# Designing a minibinder for DNA polymerase IV

The target is the UmuC domain of DNA polymerase IV from *Shewanella* sp.

Target sequence: IIHIDMDCYFAAVEMRDFPEYRGKPLAVGGSRVQRGVISTCNYEARKFGVRSAMATGYALKLCPDLILVPGRMQVYKEVSQQIRAIFSRYTELIEPLSLDEAYLDVSDCKLFKGSATLIAEAIRRDILAETGLTASAGVAPIKFLAKVASDLNKPNGQCVIPPDEVPEFVKSLSLRKIPGVG

Starting binder: SLRGFSPADRRRLYYNRLVLERILELFHAAGVRGLDRIAHRFYRLLISDFRGRAARRELFRIGREILRRYQ

Computed backbone of the complex, before any changes:
């Protein structure tokens, strides 16, 4: 199983299309006046503690210089379609979870002698070449572990948990690494 | 018994058992009450590796077995 997760997806698209945002704390979300929330933020903003689903007003308290943009959902949908088309070159077994992440079952993929590691590297390379955006990946025997792994080497990285390493990896898990706990 | 399961489902049950054991261990050590609710929440996440009702029922049975360790 490969879990693909785009890095800071909405914010990354904005930084791709508007280079003046690069290197600055940026978030996509609703305005403070409209009592909006943060949808996505880049790593510069995350250093201040800004997170997805955070009230915009609170995000601005943590990061007064935060650049806030309303977002361009049609663009994000179009890029997501490009990314899914890339996945289909490697496998038919695609389980999209959102616009920016999916599980891929590559068990029957013959490319790279069936190496899920090399397949994940190729997918991330194709995404970068065709969209200008980076993605992270996790490779593991089950979906839960693939999702945990995809977060470990973010941004623009991957982590592989081979079958024989699963028991040791699971013993090392902490509450912070479990999805949905924080 | 895992006799009725494919080799793939046997491996998935084994790995998902290890994960569920660790999750419950971590929440228990953190003093969280209601480990049965925690087990159910993560059971719902973990069953996505399985299409068959039999494998999903086996994972549920495994979860209850693990919970007995904390009674």
């Amino acid at each position: 199983i490969i879990h693909i997760d785009m890095d800071c997806y909405f914010a990354a698209v904005e930084m791709r299309d508007f280079p003046e945002y690069r290197g600055k704390p940026l978030a996509v979300g609703g305005s403070r006046v409209q009592r909006g929330v943060i949808s996505t933020c880049n790593y510069e903003a995350r250093k201040f503690g800004v997170r997805s689903a955070m009230a915009t007003g609170y995000a601005l308290k943590l990061c007064p210089d935060l650049i806030l943009v309303p977002g361009r959902m049609q663009v994000y949908k179009e890029v997501s379609q490009q990314i899914r088309a890339i996945f289909s070159r490697y496998t038919e077994l695609i389980e999209p979870l959102s616009l920016d992440e999916a599980y891929l079952d590559v068990s029957d993929c013959k490319l790279f002698k069936g190496s899920a590691t090399l397949i994940a590297e190729a997918i991330r390379r194709d995404i970068l070449a065709e969209t200008g955006l980076t993605a992270s990946a996790g490779v593991a025997p089950i979906k839960f572990l693939a999702k945990v792994a995809s977060d470990l080497n973010k941004p623009n990285g991957q982590c592989v948990i081979p079958p024989d390493e699963v028991p040791e990896f699971v013993k090392s898990l902490s509450l912070r690494k479990i999805p949905g706990v924080g | 018994s895992l006799r009725g399961f494919s080799p793939a489902d046997r491996r998935r049950l084994y790995y998902n058992r290890l994960v569920l054991e660790r999750i419950l261990e971590l929440f228990h050590a953190a003093g969280v009450r209601g480990l049965d609710r925690i087990a159910h929440r993560f059971y719902r996440l973990l069953i996505s590796d399985f299409r068959g009702r039999a494998a999903r029922r086996e994972l549920f049975r495994i979860g209850r077995e693990i919970l007995r360790r904390y009674q």

All structures and binding outcomes here are computed predictions, not measurements.

## Step 1: R22Y/D49N

Binder R22 hydrogen-bonds to the target backbone at V170, K171 and L173, as binder D49 does at K143. Is the R22Y/D49N variant a weaker or stronger partner?

Far weaker, the prediction says, so the starting design remains the incumbent, the best so far. No reliable pose emerges, though losing those backbone bonds is a plausible cause.

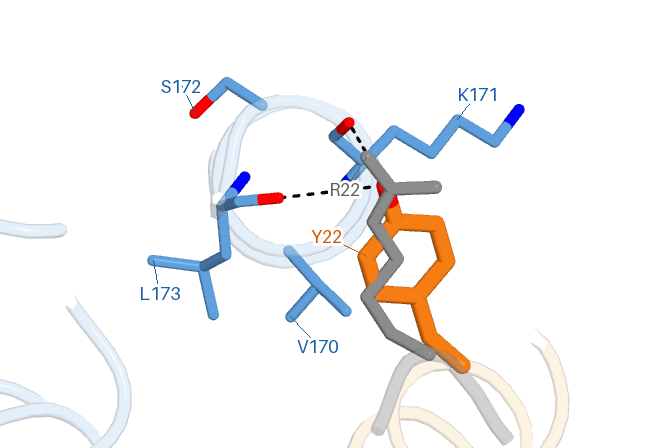
R22Y beside target V170, K171 and L173, with the old side chain gray, the new one orange and target residues blue. In every panel, a dashed line is a polar contact in that particular model; only those that persist from model to model count as bonds in the text.

## Step 2: N16E/S48T

Binder N16 grazes target I142, and the backbone of binder S48 hydrogen-bonds to target K143. Which word fits predicted binding after N16E/S48T: stronger or weaker?

Neither; about equal, and the incumbent stays. E16 rests against I142, and T48 adds packing and a hydrogen bond with K143. Binder R22 loses its bond to target V170, perhaps offsetting these gains.

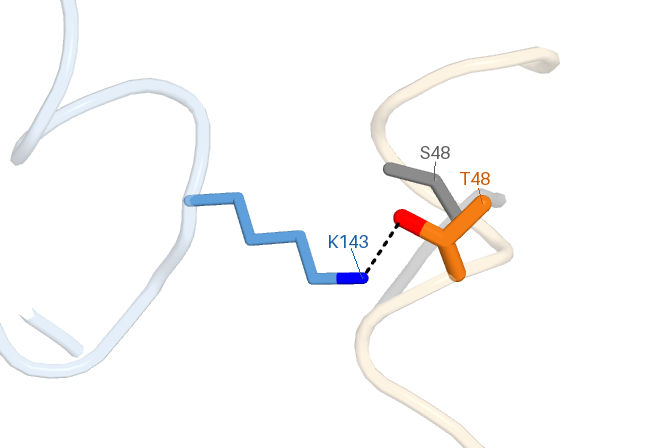
S48T beside target K143.

## Step 3: Y15E/L26M

Binder Y15 covers target P141, I142, P163 and V166, while binder L26 meets target S174 and L175. Does Y15E/L26M favor binding or disfavor it?

It strongly disfavors predicted binding. M26 adds target L173 and I178, but E15 loses P163 and puts a charge on a nonpolar patch, which is probably costly.

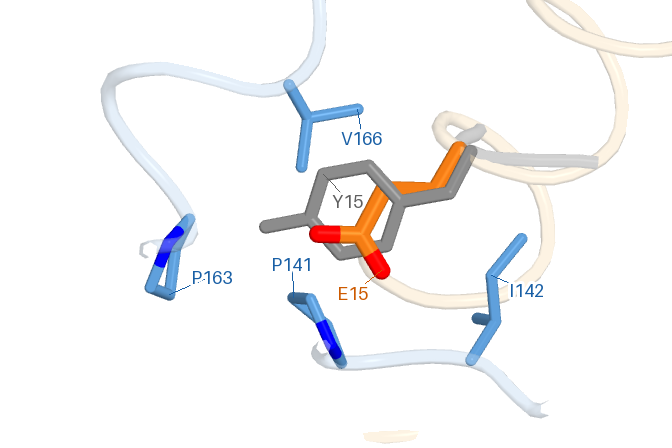
Y15E beside target P141, I142, P163 and V166.

## Step 4: L18F/D49Y

Binder L18 touches target P167, and binder D49 lies against target I142 and K143. Does L18F/D49Y make a weaker or stronger partner?

Much weaker, as modelled. The binder cannot be placed with confidence, so crowding by either new ring is only a guess.

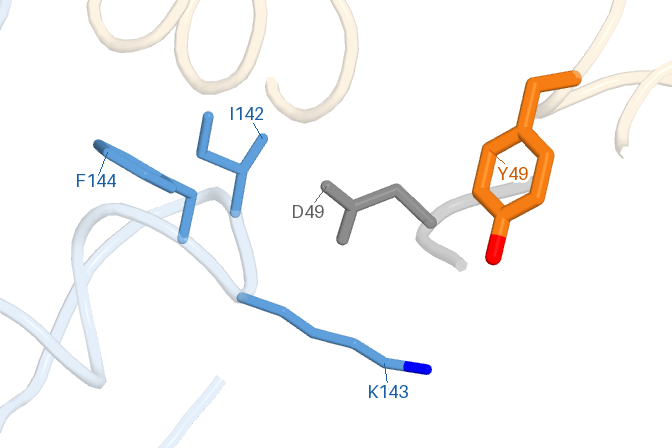
D49Y, laid onto the incumbent's pose, beside target I142, K143 and F144.

## Step 5: F27Y/S48T

Binder F27 sits on target L175 and V181, and binder S48 bonds to target K143. Is binding expected to be stronger or weaker with F27Y/S48T?

About equal, so neither replacement is kept. Y27 retains both contacts and T48 adds packing against K143. The site apparently tolerates a hydroxyl on the ring.

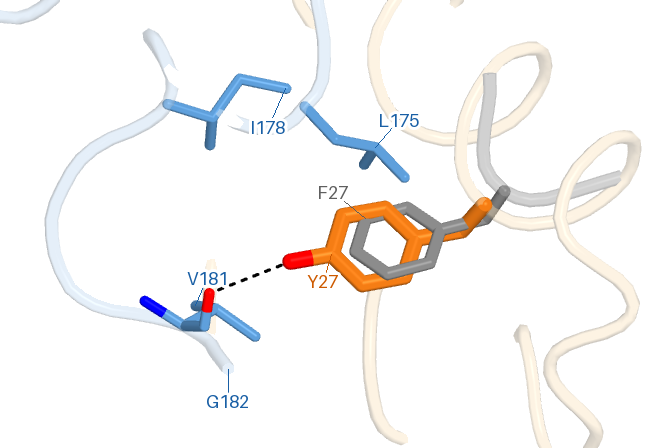
F27Y beside target L175, I178 and V181.

## Step 6: L46Y/S48T

On the binder's second helix, L46 contacts target F144 and S48 bonds to target K143. Does L46Y/S48T favor binding or disfavor it?

It favors predicted binding, and this variant becomes the incumbent. Y46 spans K143 and F144, while T48 keeps the backbone bond and adds hydrogen bonds to target E95 and K143. Broader packing and new polar bonds may both help, although S48T brings no net gain in its earlier pairings.

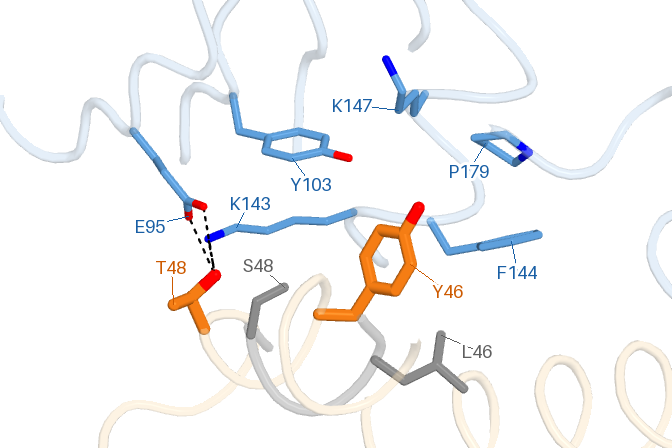
L46Y/S48T beside target E95, K143 and F144.

## Step 7: F27H/F42A

Binder F27 covers target L175 and V181, and binder F42 meets target F144. Is the F27H/F42A variant a weaker or stronger partner?

Far weaker, by prediction. H27 keeps only L175, and A42 makes no lasting contact. A more polar ring and a short methyl group probably leave this hydrophobic surface poorly covered.

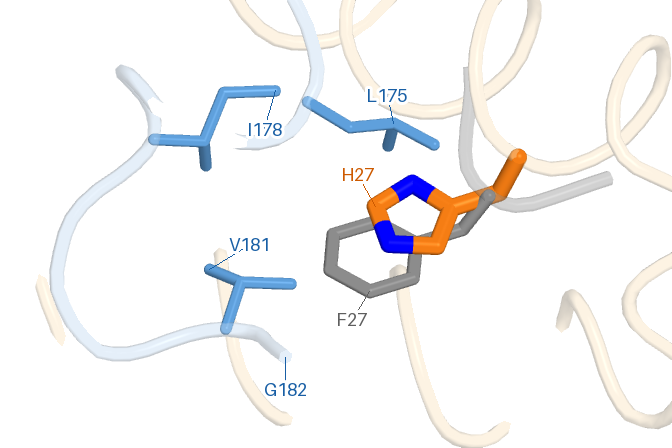
F27H beside target L175, I178 and V181.

## Step 8: Y15I/L18V

On the binder's first helix, Y15 occupies the patch around target P141 and P163, and L18 touches target P167. Pick the word for Y15I/L18V binding: stronger or weaker?

Much weaker, as computed. I15 reaches the same residues as tyrosine, but V18 only brushes the target. Smaller, β-branched side chains may fill the space less well and are less suited to a helix than leucine.

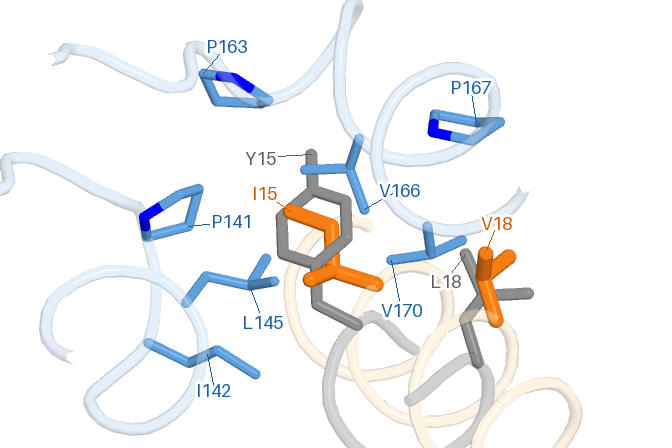
Y15I/L18V beside target P141, P163, V166 and P167.

## Step 9: R12Y/Y14R

Binder R12 forms a salt bridge with target D105 and touches I142, while binder Y14 skims target P167. Does R12Y/Y14R favor binding or disfavor it?

Neither, the prediction suggests, and the incumbent stands. Y12 keeps I142 without the salt bridge, and R14 remains peripheral. That bridge may contribute little.

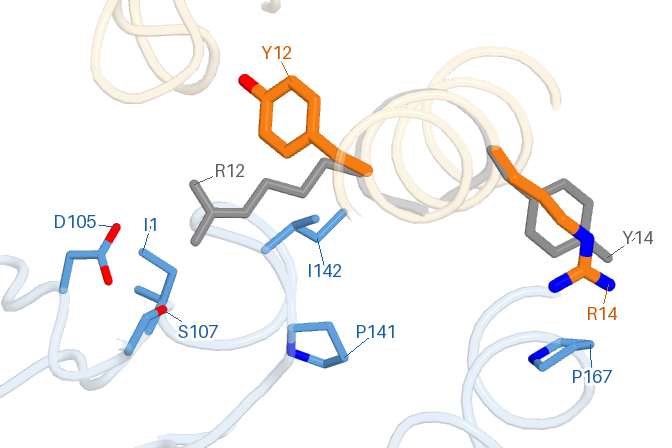
R12Y/Y14R beside target D105, I142 and P167.

## Step 10: I23Y/L26F

Binder I23 nestles against target F144 and I178, and binder L26 against target L173, S174 and L175. Does I23Y/L26F make a weaker or stronger partner?

Far weaker, as modelled. Both rings keep those contacts and F26 adds I178, but binder R22 loses its hold on L173. The added bulk may shift the helix, at a cost that new salt bridges elsewhere do not repay.

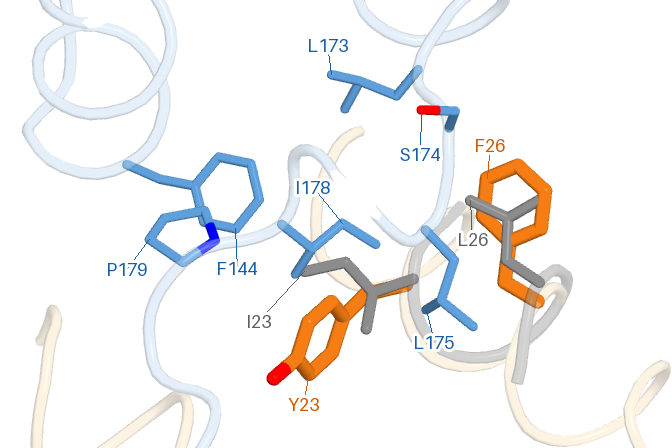
I23Y/L26F beside target F144, L173, L175 and I178.

## Step 11: R41M/T48R

Binder R41 hydrogen-bonds to the backbone of target P179, and binder T48 to target E95 and K143. Is predicted binding stronger or weaker with R41M/T48R?

Weaker, by a wide margin. M41 has no stable contact, and R48 forms a salt bridge with E95 but releases K143. The bridge seemingly cannot replace the lost hydrogen bonds.

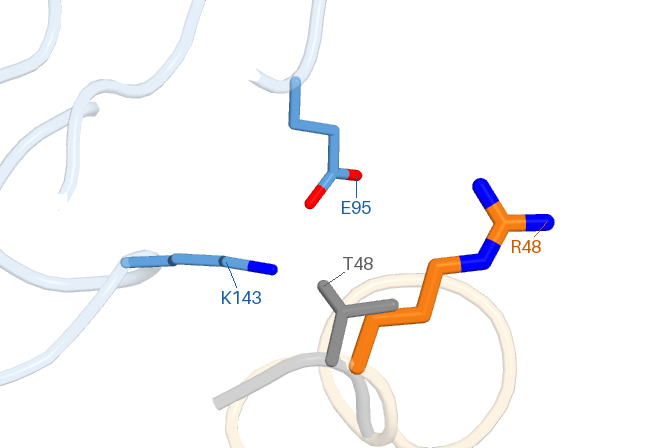
T48R beside target E95 and K143.

## Step 12: A30G/R41L

Binder A30 hardly reaches target L175, while binder R41 bonds to target P179. Does A30G/R41L favor binding or disfavor it?

It sharply disfavors computed binding. Neither new residue stays in contact. Leucine's side chain cannot donate a hydrogen bond and glycine can loosen a helix, so either could be responsible.

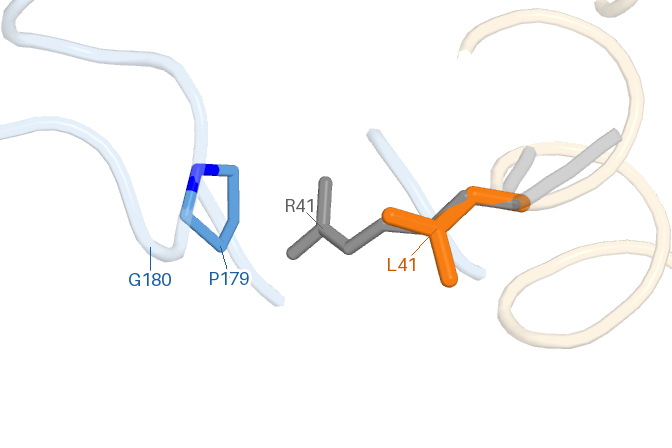
R41L beside target P179 and G180.

## Step 13: R41L/T48Q

Binder R41 and T48 tie the second helix to target P179, E95 and K143. Is the R41L/T48Q variant a weaker or stronger partner?

Far weaker, the prediction says. L41 loses contact, and Q48 merely grazes E95 and K143. Losing hydrogen bonds at both positions likely explains the drop.

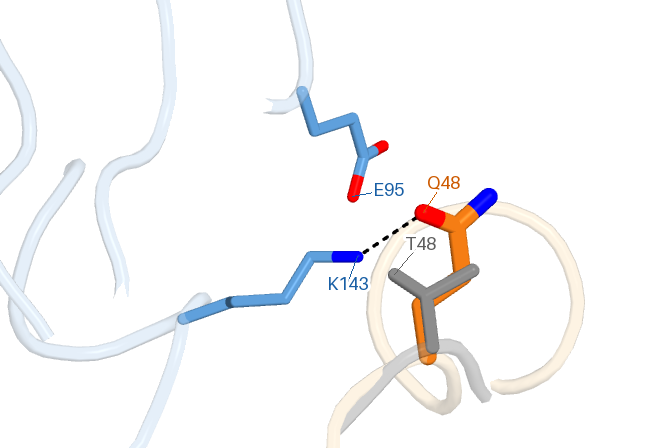
T48Q beside target E95 and K143.

## Step 14: R22Q/Y46F

Binder R22 bonds to the backbone of target K171 and L173, and binder Y46 lies across target K143 and F144. Which word fits R22Q/Y46F binding: stronger or weaker?

Weaker, as predicted. Q22 still touches target V170 and L173 but makes no backbone bonds, and F46 keeps only F144. Arginine's reach and tyrosine's hydroxyl may each matter.

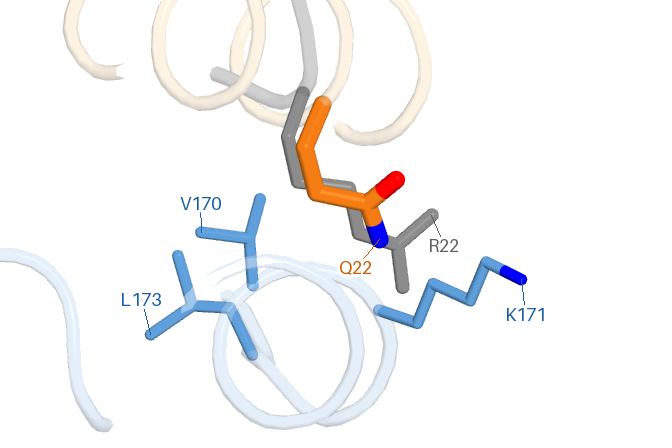
R22Q beside target V170, K171 and L173.

## Step 15: L26M/D49Y

Binder L26 lines target L173 through L175, while binder D49 touches target I142 and bonds to the K143 backbone. Does L26M/D49Y favor binding or disfavor it?

It heavily disfavors modelled binding. M26 adds target I178, but Y49 only leans on K143, losing the bond and I142. Aspartate's short hydrogen-bond acceptor may be hard to replace, though methionine could share the blame.

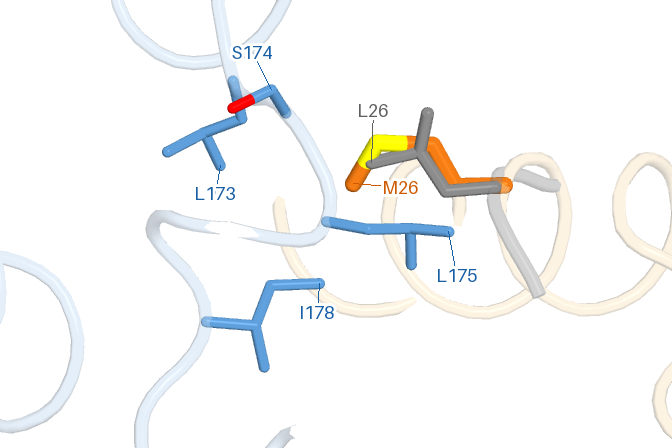
L26M beside target L173, S174, L175 and I178.

## Step 16: Y15H/R41V

Binder Y15 covers the nonpolar patch around target P141, and binder R41 bonds to target P179. Does Y15H/R41V make a weaker or stronger partner?

Much weaker, by prediction, with no trustworthy pose from which to read contacts. Histidine's polarity and valine's lack of a side-chain donor are both possible causes.

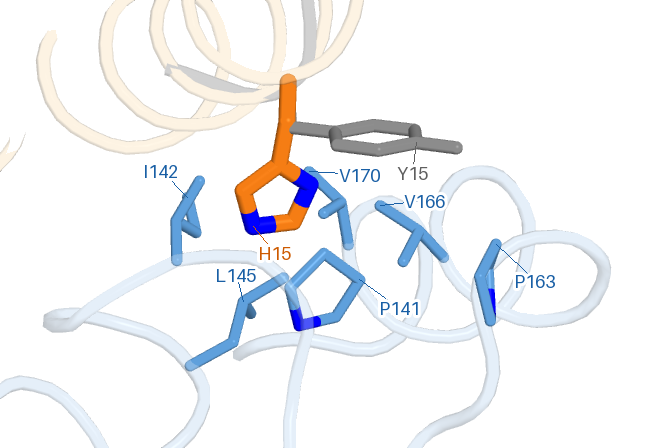
Y15H, laid onto the incumbent's pose, beside target P141, I142, P163 and V166.

## Step 17: A8R/L45R

Binder A8, on the first helix, and L45, on the second, make no lasting target contact. Is binding expected to be stronger or weaker with A8R/L45R?

Stronger, and both replacements join the incumbent. R8 touches target S107 and forms a salt bridge with D108, while R45 hydrogen-bonds to the backbone of target P179. Binder R12 also gains a bond to S107. The long side chains probably extend the interface without sacrificing existing contacts, though their separate shares are unknown.

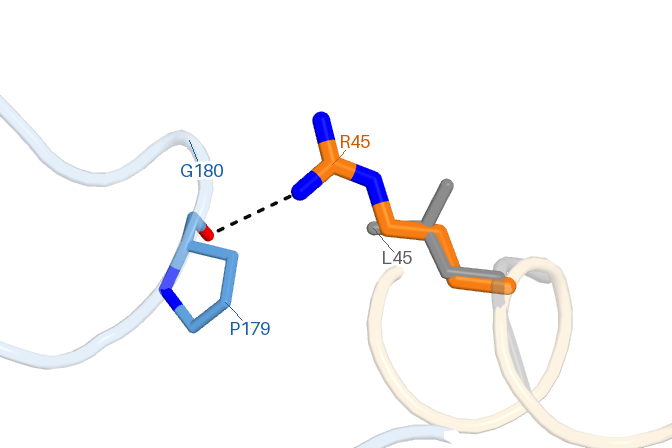
L45R beside target P179 and G180.

## Step 18: R22V/R51Y

Binder R22 bonds to the backbone of target K171 and L173, while R51, in a binder loop, skims target L93 and D108. Does R22V/R51Y favor binding or disfavor it?

It disfavors predicted binding. V22 touches target V170 and L173 without hydrogen bonds, and Y51 only brushes target I142. Binder R45 and T48 also lose backbone bonds, so a thinner polar network is the likely reason.

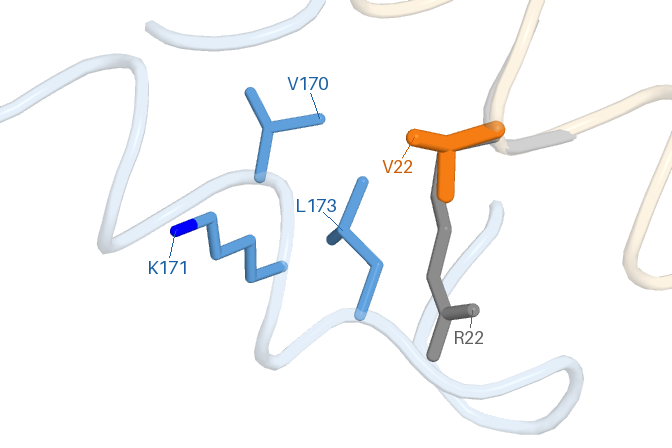
R22V beside target V170, K171 and L173.

## The final design: A8R/L45R/L46Y/S48T

The best design carries the replacements from steps 6 and 17. Its interface is modelled with confidence, and it is predicted to bind far better than the start.

Final binder: SLRGFSPRDRRRLYYNRLVLERILELFHAAGVRGLDRIAHRFYRRYITDFRGRAARRELFRIGREILRRYQ

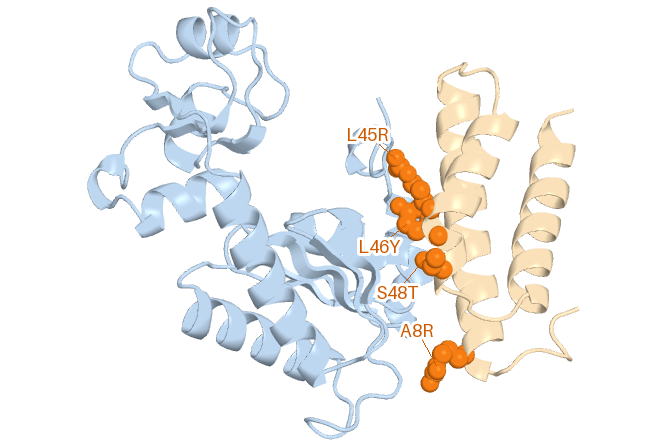
The final complex, with the target pale blue, the binder pale orange and side chains that differ from the start as orange spheres.

## What this target wants

The predictions favor a hydrophobic center. Binder Y15 and L18 cover the proline-rich target patch of P141, P163 and P167. Binder V19, I23, F42 and Y46 surround target F144, and binder L26 and F27 meet target L175.

Around that center they favor hydrogen bonds, especially to the target backbone: long arginine donors at binder positions 22, 41 and 45, and short polar T48 and D49 beside target K143. Binder R8 complements the charge of target D108.

Because the replacements come in pairs, lessons about single positions remain inferences. Still, the predictions argue against removing binder R22, R41 or D49, making the central side chains smaller or much more polar, enlarging positions 23 and 26 together, or putting a long side chain at 48.